# Mutating a nanobody against thioredoxin domain-containing protein 17

Target, thioredoxin domain-containing protein 17 from Anoplura (possibly one domain of it): MITHHKVDGYENFLKLLGIIDCKGTVILYFCGSPNPVGLSWNPKCNRSGPIVHSVLKKNERKNFHFVHVGVGTYNEWNDPFCPFKTHKDIQLKHLPTIIYWRKPTRLCGTECCDQEKVNQMIENLP

Starting nanobody: DVQLVESGGGLVQPGGSLRLSCAASESLSNIRRMAWYRQGPGEQRELVAVIWLLGLAMYADSVKGRFTISRDNAKNMVYLLMSNLRPEDTAVYYCNRGYDDPWGQGTQVTVSS

This is the structural model for those sequences.
């Protein structure tokens, strides 16, 4: 069963990650933070969302944590001190980004909109 | 409309210290990012330090180890403690979220013998 988490902001993300990191496989999905109706300011995040959720539904019997992380507003993302860009293990360069936590595997930008690539990442989880 | 008023500037000798204050007109509890900027004579305004809602602080390399940013959300205050001041720290210092918000008048810091 997939355990879904939703968190917004770097400090809240680190708190959640600290709790779940020791509890098994973690997949992180980073997006521009959504507005009240659920749309991200980043158009690629809006395209990737349905694709990612479709792949998750096909794999709902697998046991892992899926974390939807809002990185902040457009201005916070483009801040020279954006902490998601400077974290030694995350070092985001693009949105959206999907990271298999503690493994080298990640999907960046338009790769997150490619159903076959997202599917390969999720289906290959242990 | 968040109004921000900077204070605490002054004349100080090299090696000295100053504490800048920024009073906000609204609660800071919902404002994720607060920052100090500075603008020296004939220079562009530059980012000095950022503090995030829960206390994560980040600094420009030029001030790292000498300056400390802090926030008191209950008092609607942001502070910049500047230590071991150098002549190149001479500038007008501004408190801001750093995006589309209007700039205040700032507070002058002058480091001179």
């Amino acid at each position: 069963m997939i355990t879904h988490h939703k968190v917004d902001g770097y400090e809240n993300f680190l708190k959640l990650l600290g709790i779940i990191d020791c509890k098994g496989t973690v997949i992180l999905y980073f997006c521009g933070s959504p507005n009240p109706v659920g749309l991200s300011w980043n158009p690629k995040c809006n395209r990737s969302g349905p694709i990612v959720h479709s792949v998750l539904k096909k794999n709902e019997r697998k046991n892992f944590h899926f974390v939807h992380v809002g990185v902040g507003t457009y201005n916070e993302w483009n801040d020279p001190f954006c902490p998601f860009k400077t974290h030694k293990d995350i070092q985001l360069k693009h949105l959206p980004t999907i990271i298999y936590w503690r493994k080298p595997t990640r999907l960046c930008g338009t790769e997150c909109c490619d159903q076959e690539k997202v599917n390969q990442m999720i289906e290959n989880l242990p | 409309d968040v109004q921000l008023v900077e204070s605490g500037g002054g004349l100080v000798q090299p090696g000295g210290s100053l504490r800048l204050s920024c009073a906000a007109s609204e609660s800071l509890s919902n404002i994720r990012r607060m920052a100090w900027y500075r603008q020296g004579p004939g220079e562009q305004r530059e980012l000095v330090a950022v503090i995030w809602l829960l206390g994560l602080a980040m600094y420009a390399d030029s001030v790292k180890g000498r300056f400390t940013i802090s926030r008191d959300n209950a008092k609607n205050m942001v502070y910049l403690l500047m230590s071991n001041l150098r002549p190149e720290d001479t500038a007008v210092y501004y408190c801001n979220r750093g995006y589309d918000d209007p700039w205040g008048q700032g507070t002058q810091v002058t480091v001179s013998s």

The site on the target includes Tyr10, Glu11, Asn75, Glu76 and Pro83 in helices, Asp8 in a strand, and Asp79 and Phe81 in loops. Residues are numbered sequentially along each chain, not by an antibody scheme.

All structures and changes in binding here are computed, not measured. Each nanobody mutant is made from and compared with the reference, the best design so far, which is initially the starting sequence.

## Leu53Tyr

Leu53 in CDR2 hydrogen-bonds through its backbone to target Glu11. What does tyrosine do here?

Predicted affinity is much lower, and the mutant has no reliable docked position. A backbone bond needs no particular side chain, so the ring may instead disturb the loop's shape.

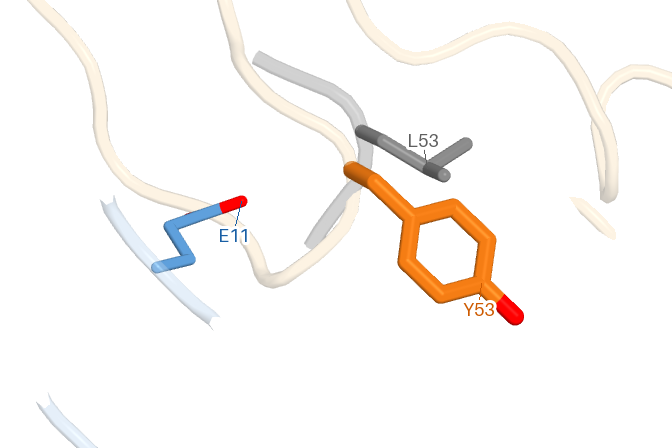
Leu53Tyr beside target Glu11, with the old side chain gray, the new one orange and target residues blue. The close-ups each come from a single predicted structure, whose polar contacts are dashed; only those that persist from model to model count as bonds in the text.

## Met58Ala + Tyr99Arg

Met58 in CDR2 rests on target Phe81 and Pro83. Tyr99 in CDR3 lies against target Asn75 and Glu76 and hydrogen-bonds to Asp79. How does replacing both affect binding?

Predicted binding is greatly reduced, with no convincing complex. Alanine probably cannot reach Phe81, and the tyrosine ring is gone too, so either mutation could be responsible.

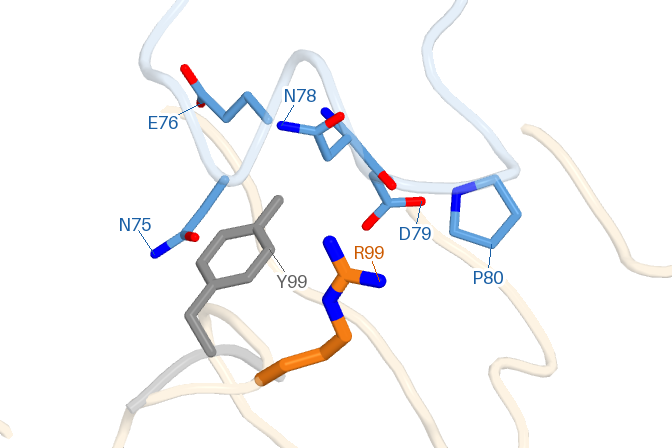
Tyr99Arg with target Asn75, Glu76 and Asp79.

## Arg33Ser

Arg33 in CDR1 touches target Asp79 and forms a salt bridge with it. What follows from serine?

The mutation is expected to reduce affinity sharply, and docking becomes uncertain. Short, neutral serine likely lacks the reach and charge that Asp79 calls for.

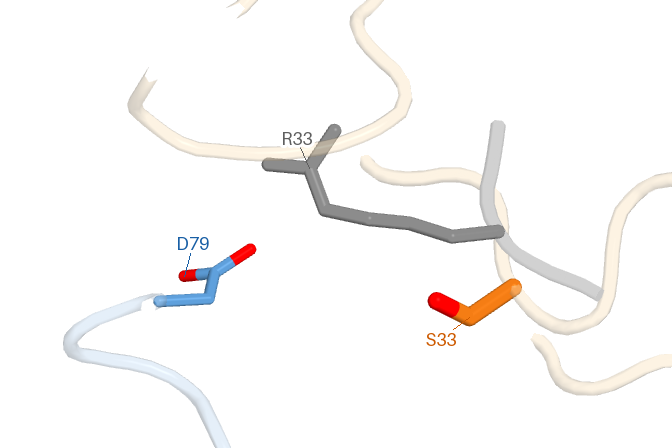
Arg33Ser near target Asp79.

## Arg32Asn + Leu54Val

Arg32 in CDR1 forms salt bridges with target Asp8 and Glu76. Leu54 in CDR2 leans on target Glu11 and hydrogen-bonds to it through the backbone. How does this pair fare?

Predicted affinity is far lower, and no dependable binding mode emerges. Losing the charge between two acids is a plausible cause, though valine may also strain CDR2.

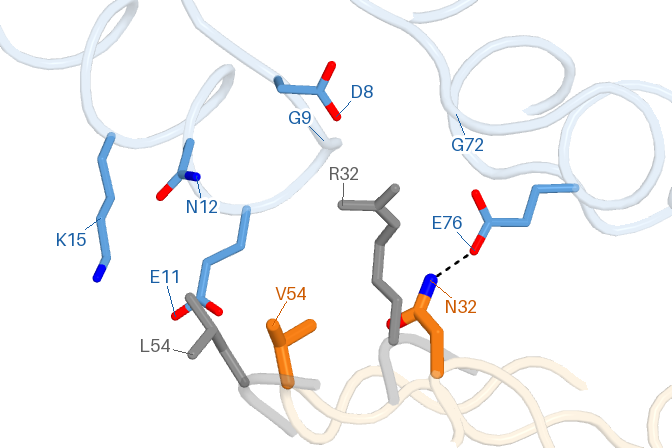
Arg32Asn + Leu54Val with target Asp8, Glu11 and Glu76.

## Arg32Ser + Tyr59Val

Arg32 bridges target Asp8 and Glu76, while Tyr59 in CDR2 only grazes target Phe81. What happens with two smaller side chains?

Predicted binding is severely reduced, leaving the nanobody's placement unclear. The arginine's salt bridges seem the likelier loss, but Tyr59 could support the fold.

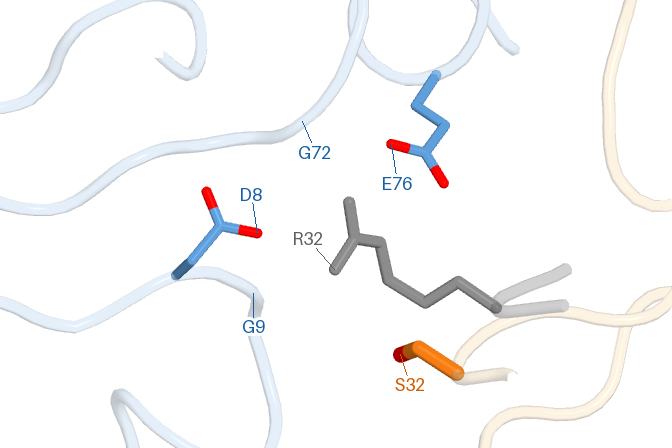
Arg32Ser with target Asp8 and Glu76.

## Tyr59Ser + Tyr99Phe

Tyr59 sits at the edge of target Phe81, and Tyr99 hydrogen-bonds to target Asp79 while touching Asn75 and Glu76. What is the effect of these replacements?

They are expected to reduce affinity greatly, and no trustworthy complex forms. Phenylalanine keeps the ring but lacks the hydroxyl, which may matter in this reference; Ser59 may contribute as well.

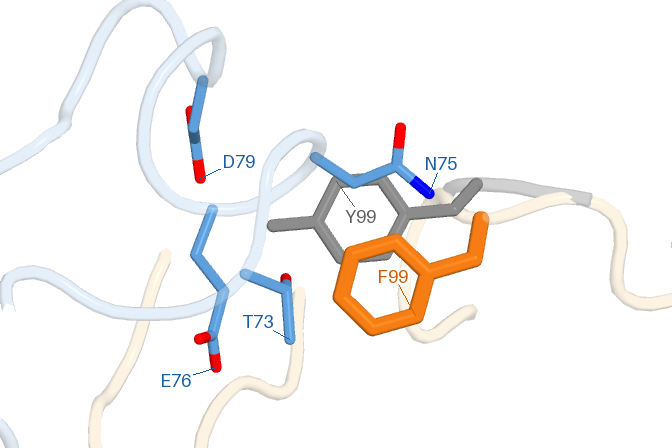
Tyr99Phe with target Asn75, Glu76 and Asp79.

## Leu54His + Gly55Tyr

Leu54 and Gly55 in CDR2 both make backbone hydrogen bonds to target Glu11. What do two aromatic residues change?

Predicted affinity is much lower, with the docking unresolved. Glycine permits backbone angles that other residues resist, so the turn around Glu11 may be distorted, although histidine's share is unknown.

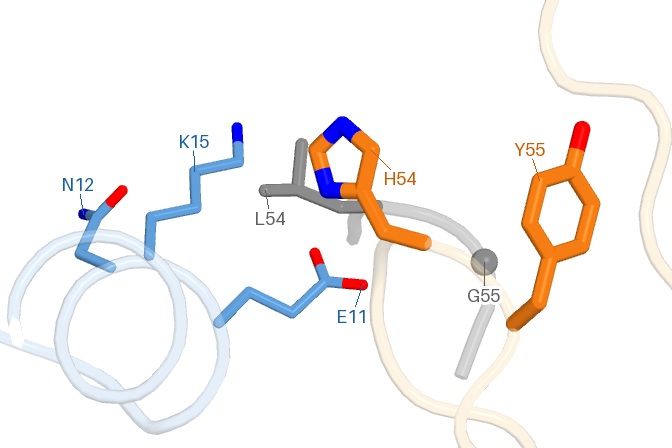
Leu54His + Gly55Tyr with target Glu11, Asn12 and Lys15.

## Trp52Glu

Trp52 in CDR2 lies against target Glu76 and Pro83. How does glutamate compare?

Predicted binding is drastically reduced, and the mutant cannot be placed reliably. It probably suffers both from losing a broad ring and from bringing negative charge to an acidic surface.

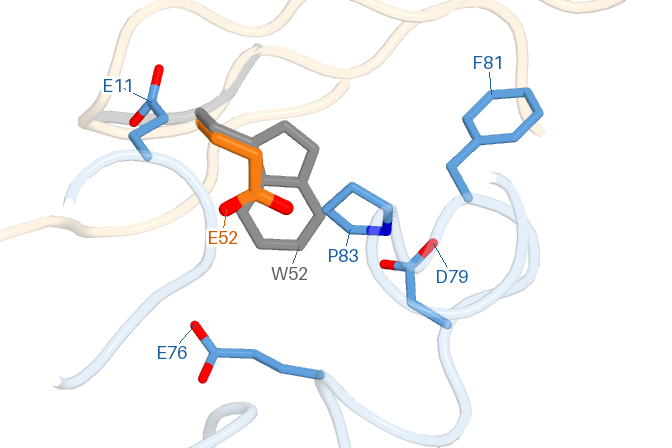
Trp52Glu laid onto the earlier design's pose, with target Glu11, Glu76, Asp79 and Pro83.

## Leu53Asn + Tyr99Gln

Leu53's backbone bonds to target Glu11, and Tyr99 meets target Asn75, Glu76 and Asp79. What comes of two amides?

Predicted affinity is far lower, without a credible binding mode. CDR2 may rely on leucine for its shape, or glutamine may be a poor substitute for the ring.

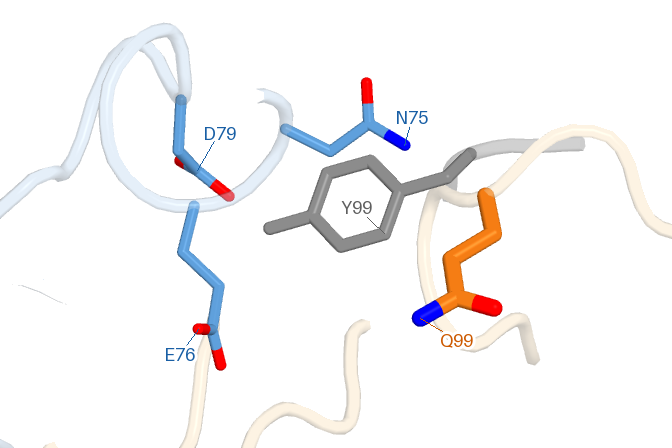
Tyr99Gln laid onto the earlier design's pose, with target Asn75, Glu76 and Asp79.

## Leu56Phe + Met58Gln

Leu56 in CDR2 touches target Tyr10, Glu11 and Pro83, with a backbone bond to Glu11. Met58 covers target Phe81 and Pro83. How does this combination fare?

Predicted binding is improved, and the mutant becomes the reference. Phe56 keeps the Tyr10 and Glu11 contacts. Gln58 still touches Phe81 and adds a hydrogen bond to its backbone, though neither new residue rests on Pro83 in this model. The added bond or the larger ring could explain the gain.

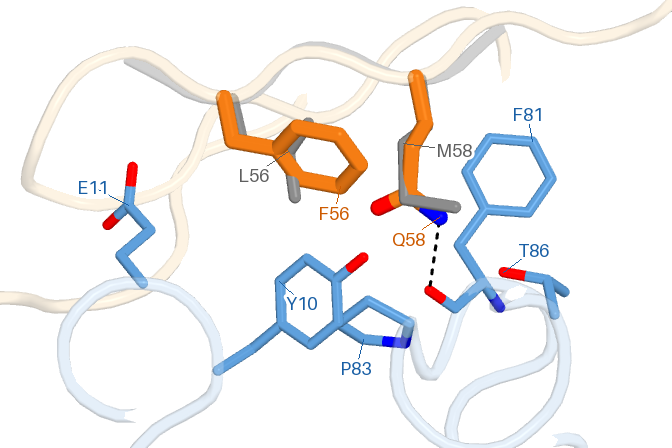
Leu56Phe + Met58Gln with target Tyr10, Glu11, Phe81 and Pro83.

## Leu53Pro + Tyr59Arg

Leu53 offers its backbone to target Glu11, and Tyr59 just brushes target Phe81. What do proline and arginine bring?

The pair is expected to reduce affinity steeply, and the complex is poorly defined. Proline has no backbone NH to donate and may reshape the loop, but Arg59 cannot be ruled out.

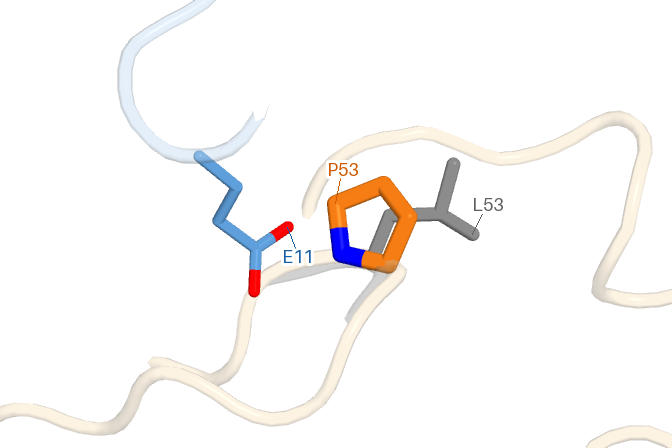
Leu53Pro beside target Glu11.

## Leu54Ile + Tyr99Arg

Leu54 meets target Glu11 through packing and a backbone bond, while Tyr99 contacts target Asn75, Glu76 and Asp79. What results from changing both?

Predicted affinity is much lower, with no settled placement. Isoleucine, like valine, branches next to the backbone and may cramp the turn. Removing CDR3's ring from the target could also explain it.

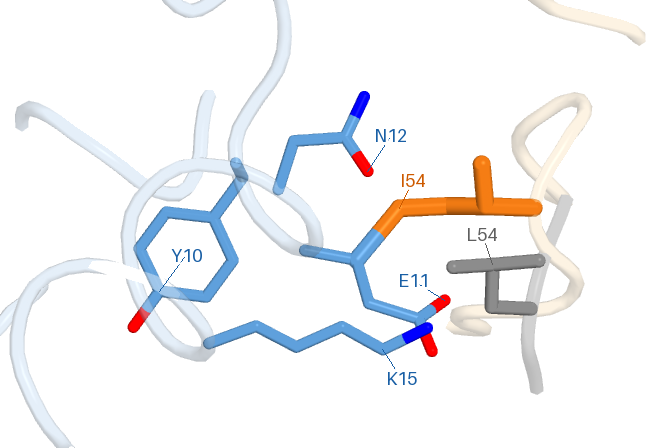
Leu54Ile with target Tyr10, Glu11, Asn12 and Lys15.

## Gly98Phe

Gly98 in CDR3 makes no lasting contact with the target. What does adding a ring do?

The mutation is expected to enhance affinity and is carried into the reference. Phe98 lies against target Asn75 and Glu76, which Tyr99 now leaves, and Arg33 loses its packing on target Asp79 but keeps the salt bridge. A ring apparently fits this helix better from position 98.

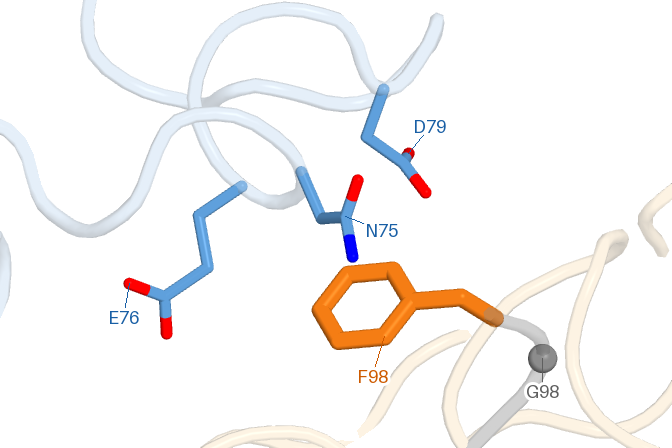
Gly98Phe with target Asn75, Glu76 and Asp79.

## Arg33His + Val50Trp

Arg33 pairs with target Asp79, and Val50 in CDR2 touches target Phe81. How do histidine and tryptophan compare?

Predicted binding is greatly reduced, and the docking is unreliable. Mostly neutral histidine likely forfeits the salt bridge, as serine would, and tryptophan may crowd Phe81.

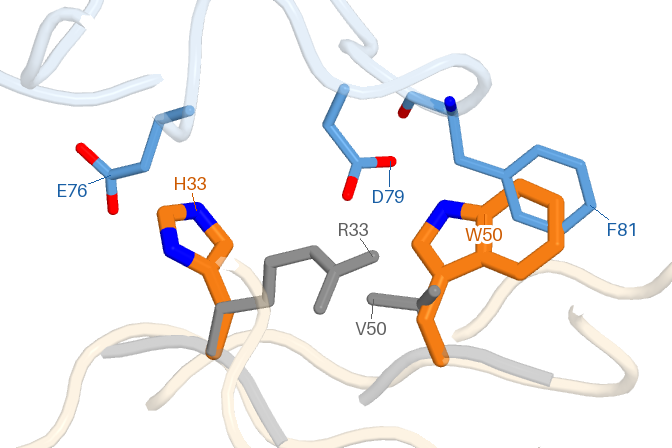
Arg33His + Val50Trp laid onto the earlier design's pose, with target Glu76, Asp79 and Phe81.

## Tyr99Arg + Asp100Asn

In the current reference, neither Tyr99 nor Asp100 in CDR3 touches the target consistently. What happens when both change?

Predicted affinity is higher, making this the new reference. Neither new residue makes a lasting contact, so contacts do not explain the gain; a more positive charge may suit the acidic site. Tyr99Arg also appeared in weaker-scoring mutants, but with different partner mutations and before Phe98 took over the packing.

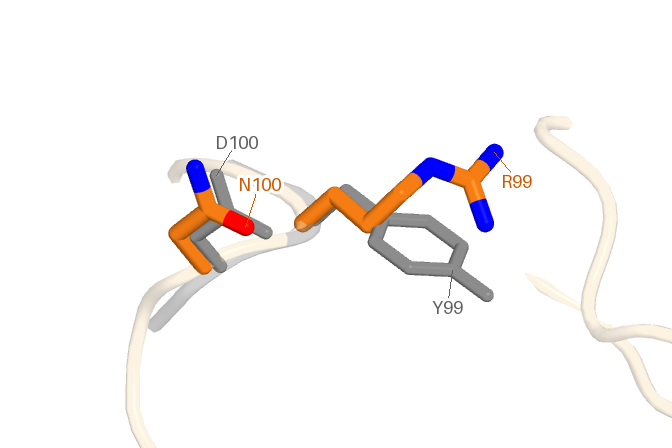
Tyr99Arg + Asp100Asn, with no target residue close enough to be drawn.

## Gln58Met + Phe98Gly

Gln58 touches target Phe81 and hydrogen-bonds to its backbone, and Phe98 covers target Asn75 and Glu76. What does restoring both starting residues do?

Predicted affinity is far lower. Met58 touches target Phe81, Pro83 and Thr86 but makes no hydrogen bond, and Gly98 has no lasting contact. With Tyr99 also gone, the helix probably lacks a covering ring, though the two effects cannot be separated.

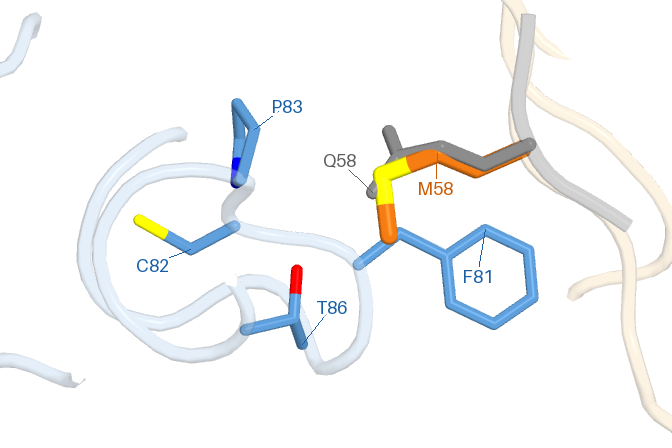
Gln58Met with target Phe81, Pro83 and Thr86.

## Gly55Asp

Gly55 makes a backbone hydrogen bond to target Glu11. How does aspartate fare here?

The mutation is expected to reduce affinity heavily, and no reliable complex is found. As with tyrosine, a side chain may distort the turn, and this one could also repel Glu11.

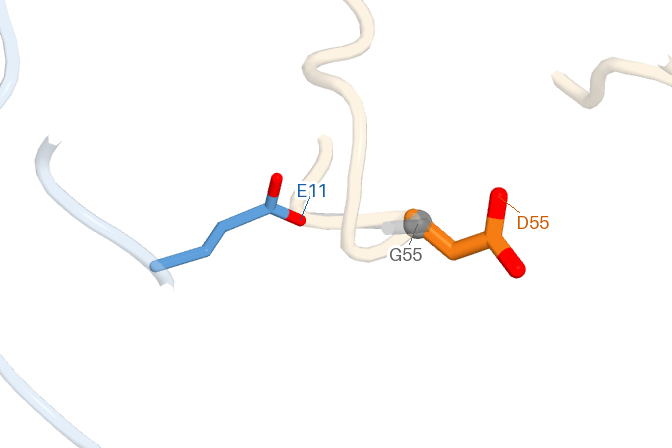
Gly55Asp laid onto the earlier design's pose, beside target Glu11.

## Gln58Asn

Gln58 rests on target Phe81 and bonds to its backbone. What changes with an amide one carbon shorter?

Predicted binding is strongly reduced. Asn58 still touches Phe81, but the hydrogen bond to its backbone now comes from Trp52, and Leu53, Leu54 and Gly55 all lose their bonds to target Glu11. The shorter side chain seems to shift CDR2 out of position.

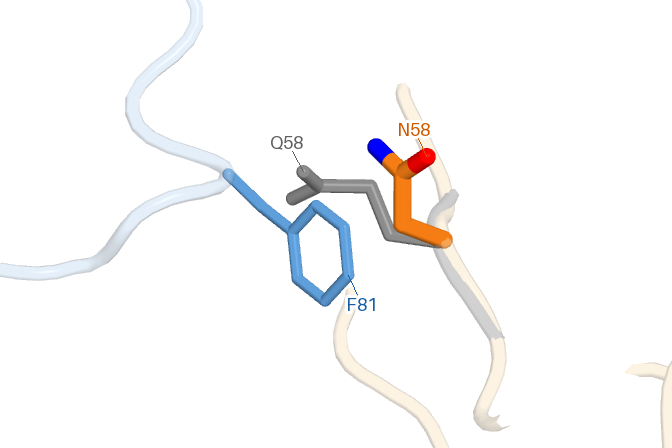
Gln58Asn near target Phe81, with the old binder laid onto the new pose.

## The final design and what the target favors

The best design carries Leu56Phe + Met58Gln + Gly98Phe + Tyr99Arg + Asp100Asn. Its predicted affinity is far higher than the starting nanobody's, and its interface is modelled with confidence.

Final nanobody: DVQLVESGGGLVQPGGSLRLSCAASESLSNIRRMAWYRQGPGEQRELVAVIWLLGFAQYADSVKGRFTISRDNAKNMVYLLMSNLRPEDTAVYYCNRFRNDPWGQGTQVTVSS

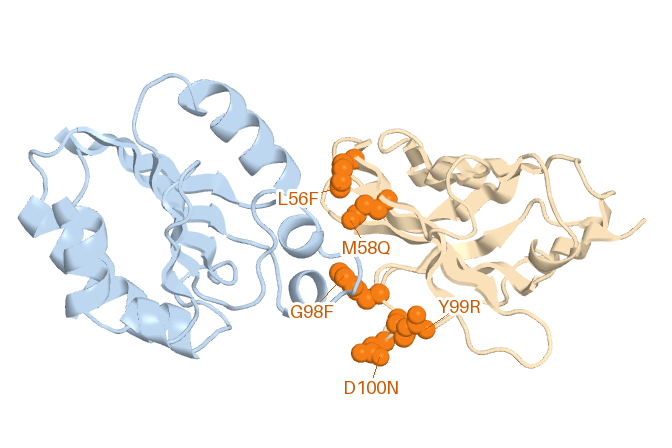
The final complex, with the target pale blue, the nanobody pale orange and side chains that differ from the start as orange spheres.

The predictions favor positive charge facing the target's acids: nanobody Arg32 for Asp8 and Glu76, and Arg33 for Asp79. They also favor an intact CDR2 turn, with Leu53, Leu54, Gly55 and Phe56 all hydrogen-bonding through their backbones to target Glu11.

Aromatic rings supply much of the modelled packing. Trp52 meets target Glu11, Glu76 and Pro83, Phe56 meets target Tyr10, Glu11 and Pro83, and Phe98 covers target Asn75 and Glu76. Target Phe81 is served by aliphatic Leu47 in the framework and Val50, plus Gln58, an amide long enough to reach its backbone. With Phe98 present, the more positive combination of Arg99 and Asn100 is preferred.

The predictions argue against removing the CDR1 arginines, putting acids at nanobody positions 52 or 55, altering residues 53 to 55, shortening Gln58, or leaving CDR3 without a ring against the target. The case for keeping Arg32, Val50, Leu54 and Tyr59 is less certain, because each changes only alongside another residue.